Nanobody variants against a DUF1492 domain protein

How does a binder grip a surface that is both oily and charged? On the DUF1492 domain-containing protein from Lachnoanaerobaculum, the site is mostly helical, with leucine, isoleucine and valine lying among acidic and basic side chains. A nanobody must cover the hydrocarbon without leaving polar groups stranded away from water. All structures and outcomes here come from a structure prediction model, and real binding may differ.

Target sequence: MTAKEYLRQLKTLDCLIKAKELEKERLISLAEKVSVSLSEKVQGGSGGGAENAIVDSVDLEKEITADIKKLVELLEEARGFINKLDNERYKAVLSMRYISDMTFETIADTMHYSLGTIHNLHARGLKEFDKVFSEKK

Starting nanobody: QVQLVESGGGLVQAGGSLRLSCAASGFTFSTRYVAWFRRAPGKEREFVAAIVLSSTSSFYTDSVKGRFTISRDHAKNTVSLQMNSLRPEDTAVYYCATDVGMPGFSYWGQGTRVTVSA

Predicted complex (target, then binder):
Amino acid sequence: MTAKEYLRQLKTLDCLIKAKELEKERLISLAEKVSVSLSEKVQGGSGGGAENAIVDSVDLEKEITADIKKLVELLEEARGFINKLDNERYKAVLSMRYISDMTFETIADTMHYSLGTIHNLHARGLKEFDKVFSEKK
Amino acid sequence: QVQLVESGGGLVQAGGSLRLSCAASGFTFSTRYVAWFRRAPGKEREFVAAIVLSSTSSFYTDSVKGRFTISRDHAKNTVSLQMNSLRPEDTAVYYCATDVGMPGFSYWGQGTRVTVSA
Repeated sequence: MTAKEYLRQLKTLDCLIKAKELEKERLISLAEKVSVSLSEKVQGGSGGGAENAIVDSVDLEKEITADIKKLVELLEEARGFINKLDNERYKAVLSMRYISDMTFETIADTMHYSLGTIHNLHARGLKEFDKVFSEKK
Repeated sequence: QVQLVESGGGLVQAGGSLRLSCAASGFTFSTRYVAWFRRAPGKEREFVAAIVLSSTSSFYTDSVKGRFTISRDHAKNTVSLQMNSLRPEDTAVYYCATDVGMPGFSYWGQGTRVTVSA
């Protein structure tokens, strides 16, 4: 796994958690609709749709909790690797890019460097990160 | 604006207890979790505990499991860290932090100092 692939896991996992949160909201909404329909019709024990949506939402909440734990662990691990770099500009660029999820344009504005300089610092920073990351694995 | 203020730190003898509080204001965003971190003198910051706000599930670093409990008080909009059976190695500045819609911990408190004497 390359340094860039490792660091991109942070955004990928964050997006996955957001997607699961939306699906959980959908399941809760579905359970509410089915419950209202059942109370109006007073149908026998075939209300499994609402119960299934509730069970699925509980299972999804467990997945979301596990994924958040993984995200926190990955963030702290990645920050630890970044902090081992010797160059403060590499630390700043990698932290802004991968921990703070800033665009290269925003990083350049923040650090008062050209976009080309930021791309260069990013490439060199990833190279140094890969050395630190490879030693631990 | 999200603001986090830690309180409850102090000096305590080994085996004692302290309860830290993280008070939050401006939580109009979808905050997913709150965590406690600590930084001991001469060491890097380390993760201590986190609580997932939607499920109230919590998790801890191994060295504090069974001794520390993180909890949320909905009425006061606070997250607390109950620290029992304190040891000298728990001496650190403790920070609370939260995520507001971005990967990583975007908001941090100023910290509260905990000193555990032998």

Numbering is sequential along each chain and follows no antibody scheme. Every mutation is made in the nanobody and compared with the current lead, which at first is the starting design.

1. Q: Gly104 in CDR3 only grazes the target's Leu75 and Ile99. What does p.Gly104Ile do? A: Predicted binding is essentially unchanged, so glycine stays. Isoleucine settles against target Leu71 and Leu75, suggesting that there is room here but little reward for filling it.

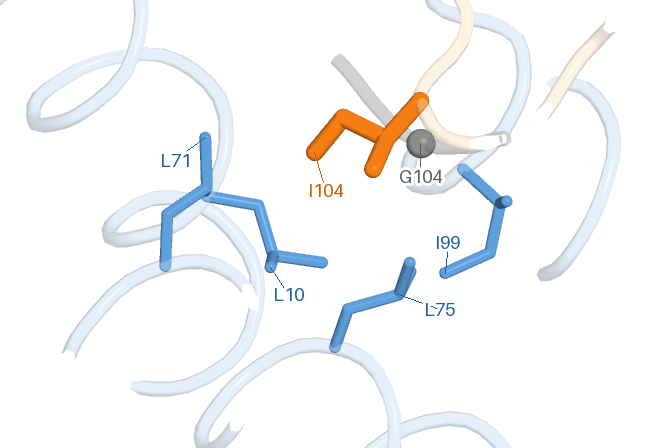
Close-up of p.Gly104Ile, with the old residue in gray, the new side chain in orange and target Leu10, Leu71, Leu75 and Ile99 in blue. Only one of the repeated predictions is pictured each time, with dashes for its possible hydrogen bonds; the description keeps to bonds found in a majority of the models.

2. Q: Val100 in CDR3 has no lasting contact with the target. Does p.Val100Gly matter? A: It is predicted to stabilize the complex and enters the current lead. Glycine makes no steady contact either, but framework Arg45 gains a backbone hydrogen bond with target Arg79, and framework Phe47 meets target Glu76. A more pliable loop may let the framework seat better.

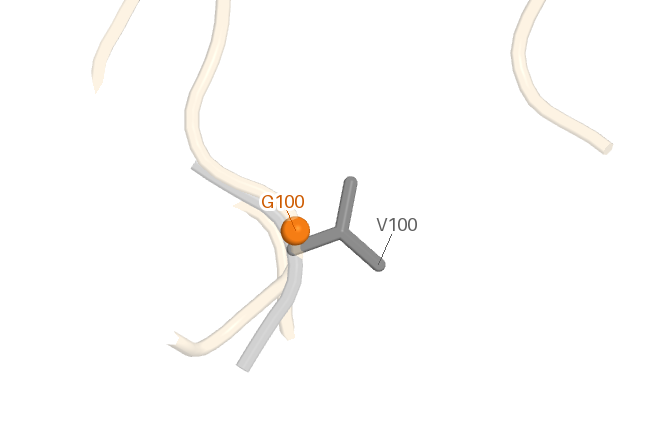
The site of p.Val100Gly, with no target residue near enough to draw.

3. Q: Pro103 in CDR3 rests against target Asp14. How does p.Pro103Ser fare? A: Predicted binding stays about level, and proline is retained. Serine still touches Asp14 and hydrogen-bonds to target Asp101, while a backbone hydrogen bond to target Lys18 passes from binder Gly101 to Met102. New contacts may offset the loss of proline's rigidity.

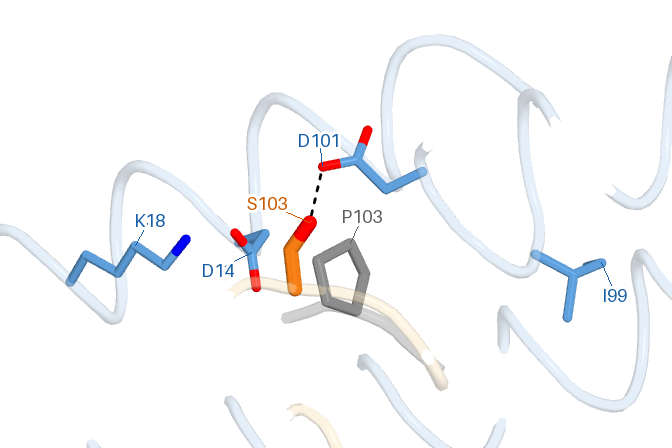
The mutation p.Pro103Ser beside target Asp14, Lys18, Ile99 and Asp101.

4. Q: Phe59 in CDR2 lies against target Lys69 and Val72. What follows from p.Phe59Ile? A: The variant is expected to be a weaker binder and is set aside. Isoleucine reaches the same residues, but binder Phe105 loses touch with Val72. A flat ring probably fits this surface better than a branched chain.

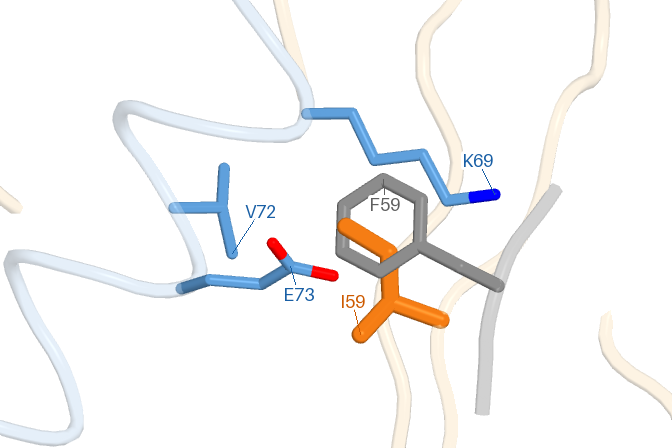
A view of p.Phe59Ile with target Lys69, Val72 and Glu73.

5. Q: Back at Gly104, just brushing target Leu75 and Ile99, what about p.Gly104Glu? A: This is expected to hurt, so it is dropped. Glutamate touches Ile99 and forms a salt bridge with target Arg79, but binder Arg45 loses its backbone hydrogen bond with that arginine. Since isoleucine is tolerated, the cost may lie in taking a charge out of water.

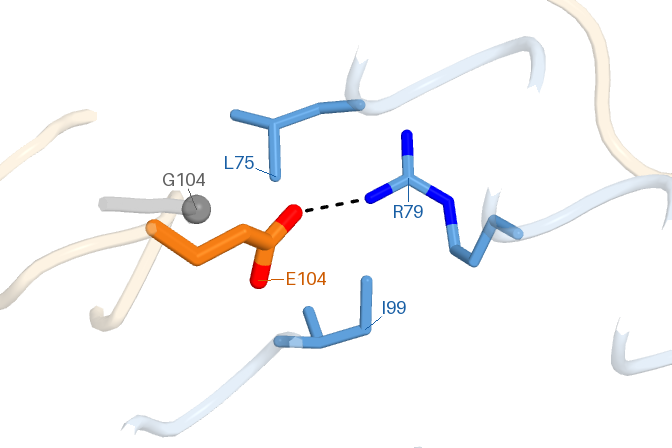
Target Leu75, Arg79 and Ile99 around p.Gly104Glu.

6. Q: Ser54 in CDR2 hydrogen-bonds to target Glu61. What is the effect of p.Ser54Thr? A: Predicted binding is much the same, and the current lead stands. Threonine's hydroxyl preserves the bond, which may be what counts here, although binder Val52 loses contact with target Thr65.

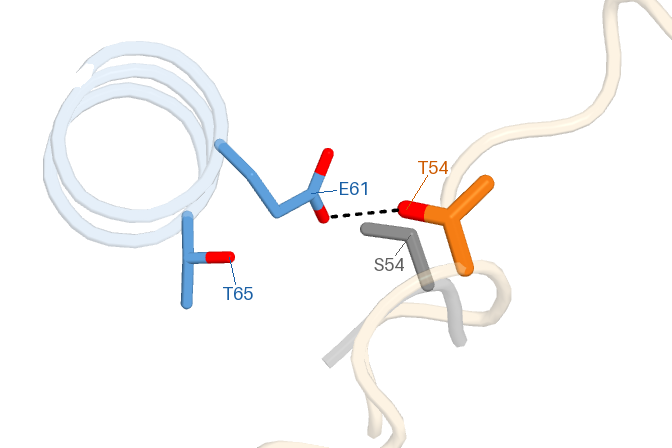
The mutation p.Ser54Thr near target Glu61 and Thr65.

7. Q: What happens when p.Phe59Gln replaces the ring lying on target Lys69 and Val72? A: Predicted binding is sharply reduced, and phenylalanine stays. The model cannot place this variant reliably, so no new contacts can be described. A polar amide presumably makes a poorer cover for Val72 than either the ring or isoleucine.

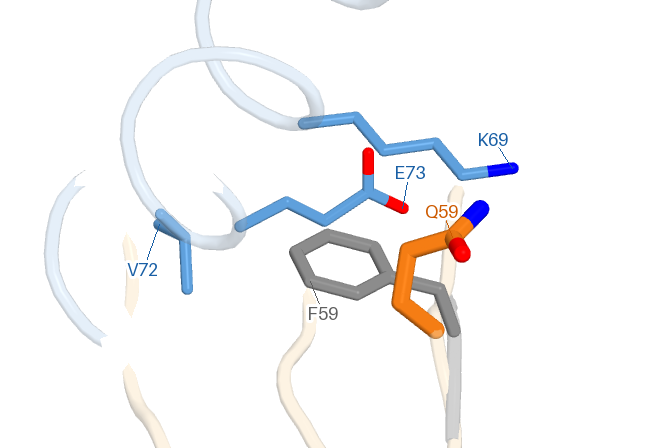
The p.Phe59Gln variant overlaid on the current lead's pose, with target Lys69, Val72 and Glu73.

8. Q: Thr56 in CDR2 has no steady partner on the target. What comes of p.Thr56Asp? A: Predicted binding is improved, and the mutation is carried forward. Aspartate also lacks a steady partner, while in CDR3, Pro103 gains contact with target Asp101. The local contacts do not explain the improvement.

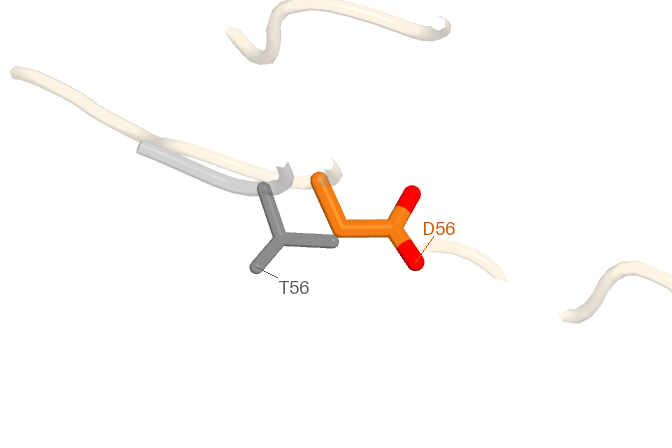
The site of p.Thr56Asp, with no target residue within drawing range.

9. Q: Tyr33 in CDR1 covers target Ile68 and Val72. How does the complex respond to p.Tyr33Pro? A: The mutation is predicted to destabilize it greatly and is not kept. No dependable binding arrangement emerges. Proline removes the aromatic surface and constrains the backbone, and either could be responsible.

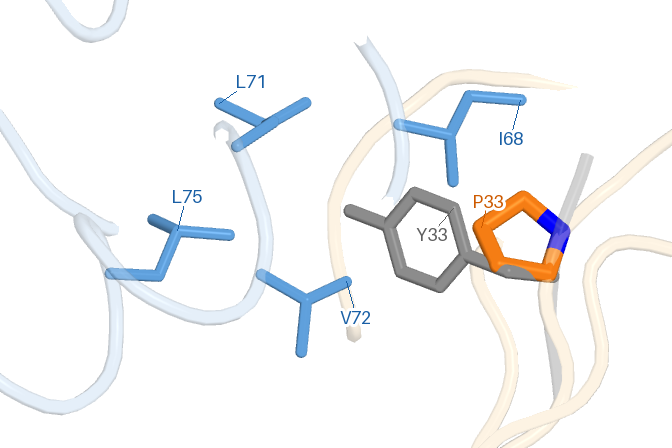
The p.Tyr33Pro variant overlaid on the current lead's pose, with target Ile68, Leu71, Val72 and Leu75.

10. Q: Pro103 now touches target Asp14 and Asp101. What should we expect of p.Pro103Asn? A: Predicted binding is reduced, so proline remains. Asparagine keeps the contact with Asp14 but loses Asp101. Because serine is tolerated in round 3, the larger amide's fit may matter more than the missing ring.

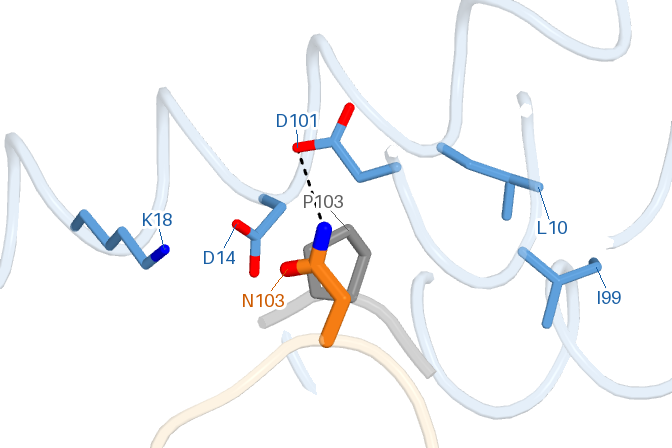
A view of p.Pro103Asn among target Leu10, Asp14, Lys18, Ile99 and Asp101.

11. Q: With Tyr33 still on target Ile68 and Val72, what does p.Tyr33His bring? A: A much weaker binder is expected, and tyrosine stays. Histidine touches the same residues, but the nanobody shifts, losing the backbone hydrogen bond between its Arg45 and target Arg79, and the packing of its Ser55 against target Glu61. A smaller, more polar ring seems ill suited to this oily patch.

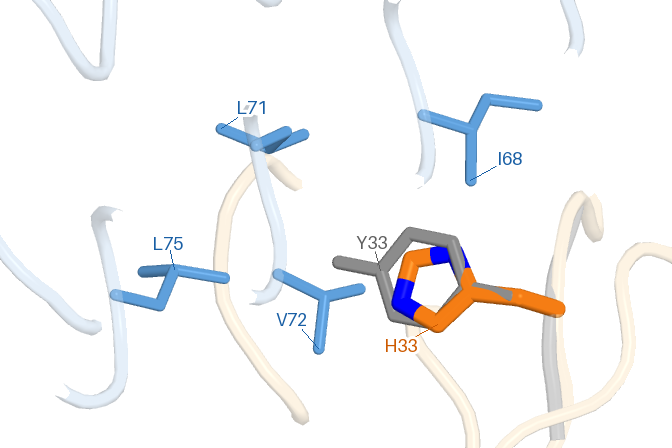
Target Ile68, Leu71, Val72 and Leu75 around p.Tyr33His.

12. Q: Met102 in CDR3 leans on target Asp101. What results from p.Met102Gly? A: It is expected to help, and this variant becomes the current lead. Glycine only skims target Asp14, Lys18 and Asp101, but binder Tyr33, Pro103 and Phe105 now reach target Leu71, Leu10 and Leu75, respectively. Removing bulk may let these residues settle onto the leucines.

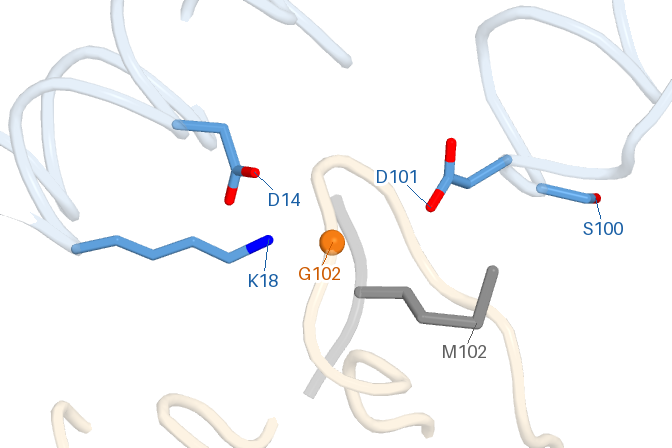
The mutation p.Met102Gly beside target Asp14, Lys18, Ser100 and Asp101.

13. Q: In this altered loop, Pro103 contacts target Leu10, Asp14 and Asp101. How does p.Pro103Asn fare here? A: Predicted binding is greatly reduced, and proline is kept. Asparagine hydrogen-bonds with Asp101 and the backbone of Leu10, yet binder Tyr33 leaves target Leu71 and binder Gly101 loses its bond to target Lys18. A more closely seated loop may have less room for the amide than in round 10.

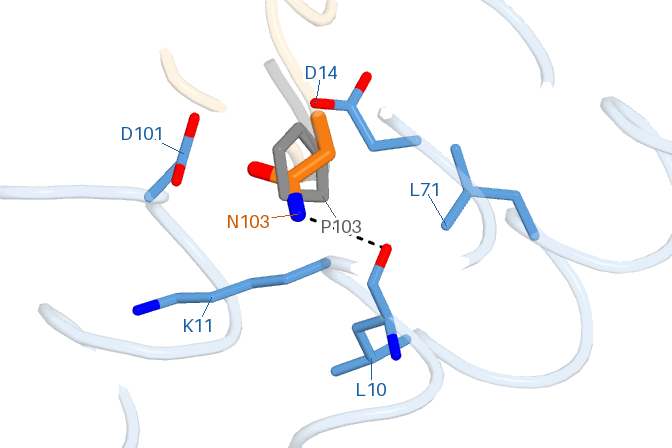
A view of p.Pro103Asn with target Leu10, Lys11, Asp14, Leu71 and Asp101.

14. Q: Phe105 in CDR3 sits on target Val72 and Leu75, and its backbone hydrogen-bonds to that of target Ile99. What does p.Phe105His do? A: It is predicted to destabilize the complex severely and is discarded. The nanobody moves, histidine merely grazes target Ser100, and binder Ser106 loses its hydrogen bond to that residue's backbone. The nonpolar ring probably anchors this stretch of CDR3.

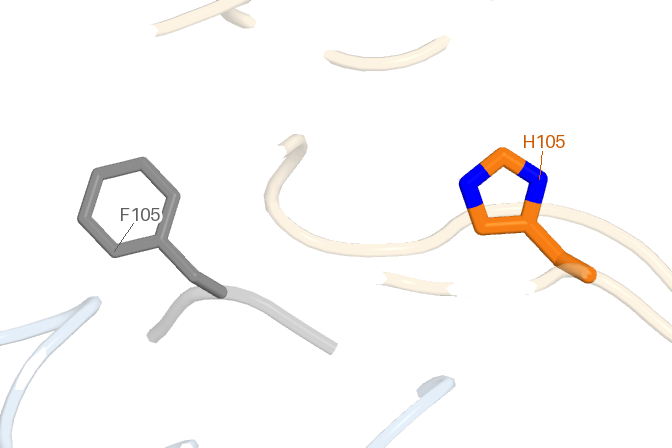
The site of p.Phe105His, with the earlier binder overlaid on the new pose and no target residue near enough to draw.

15. Q: Ser54 still hydrogen-bonds to target Glu61. What about p.Ser54Trp? A: This is expected to hurt badly, so serine stays. Tryptophan reaches target Lys24 but gives up the bond, and binder Arg32 loses contact with target Glu21. Taken with threonine's result, this suggests a position suited to a small hydroxyl-bearing residue.

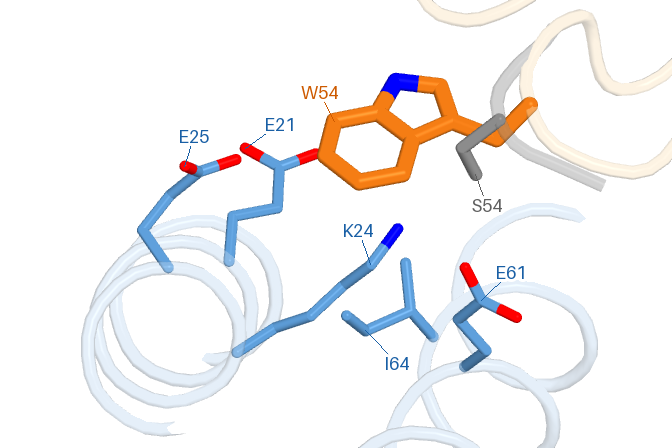
Target Glu21, Lys24, Glu25, Glu61 and Ile64 around p.Ser54Trp.

16. Q: Tyr33 now spans target Ile68, Leu71 and Val72. What follows from p.Tyr33Leu? A: Predicted binding is reduced, and the current lead stands. Leucine retains only Ile68, while binder Pro103 leaves target Leu10 and binder Phe105 loses its backbone bond with target Ile99. Leucine appears to suit the patch better than histidine or proline, but lacks tyrosine's reach.

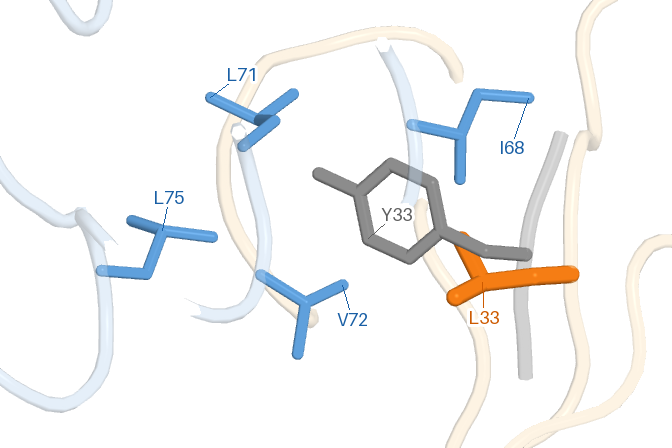
The mutation p.Tyr33Leu facing target Ile68, Leu71, Val72 and Leu75.

The best design of the series carries p.Thr56Asp + p.Val100Gly + p.Met102Gly. Its interface is confidently modelled, and it is expected to be a far stronger binder than the starting nanobody.

Final sequence: QVQLVESGGGLVQAGGSLRLSCAASGFTFSTRYVAWFRRAPGKEREFVAAIVLSSDSSFYTDSVKGRFTISRDHAKNTVSLQMNSLRPEDTAVYYCATDGGGPGFSYWGQGTRVTVSA

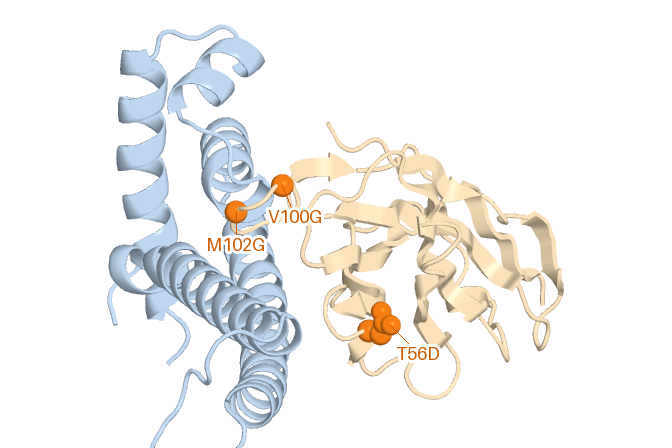
The whole final complex, with the target in pale blue, the nanobody in pale orange and the mutated residues as orange spheres.

What, then, does this target want? The predictions favor aromatic side chains at binder positions 33, 59 and 105, covering the target helix that bears Ile68, Leu71, Val72 and Leu75, supported by binder Phe37, Phe47 and Val52. Around that core they favor matched polar groups: small hydroxyl-bearing residues at binder positions 54 and 55 for target Glu61 and Thr65, and binder Arg32 for target Asp14, although of these only position 54 is varied here.

In CDR3 the predictions favor glycine at 100 and 102 alongside Pro103, and in CDR2 aspartate at 56, though none of the retained mutations makes a firm contact itself. They disfavor smaller or more polar replacements for the aromatic core, a bulky ring at 54, asparagine at 103 and glutamate at 104, even where a new hydrogen bond or salt bridge is on offer.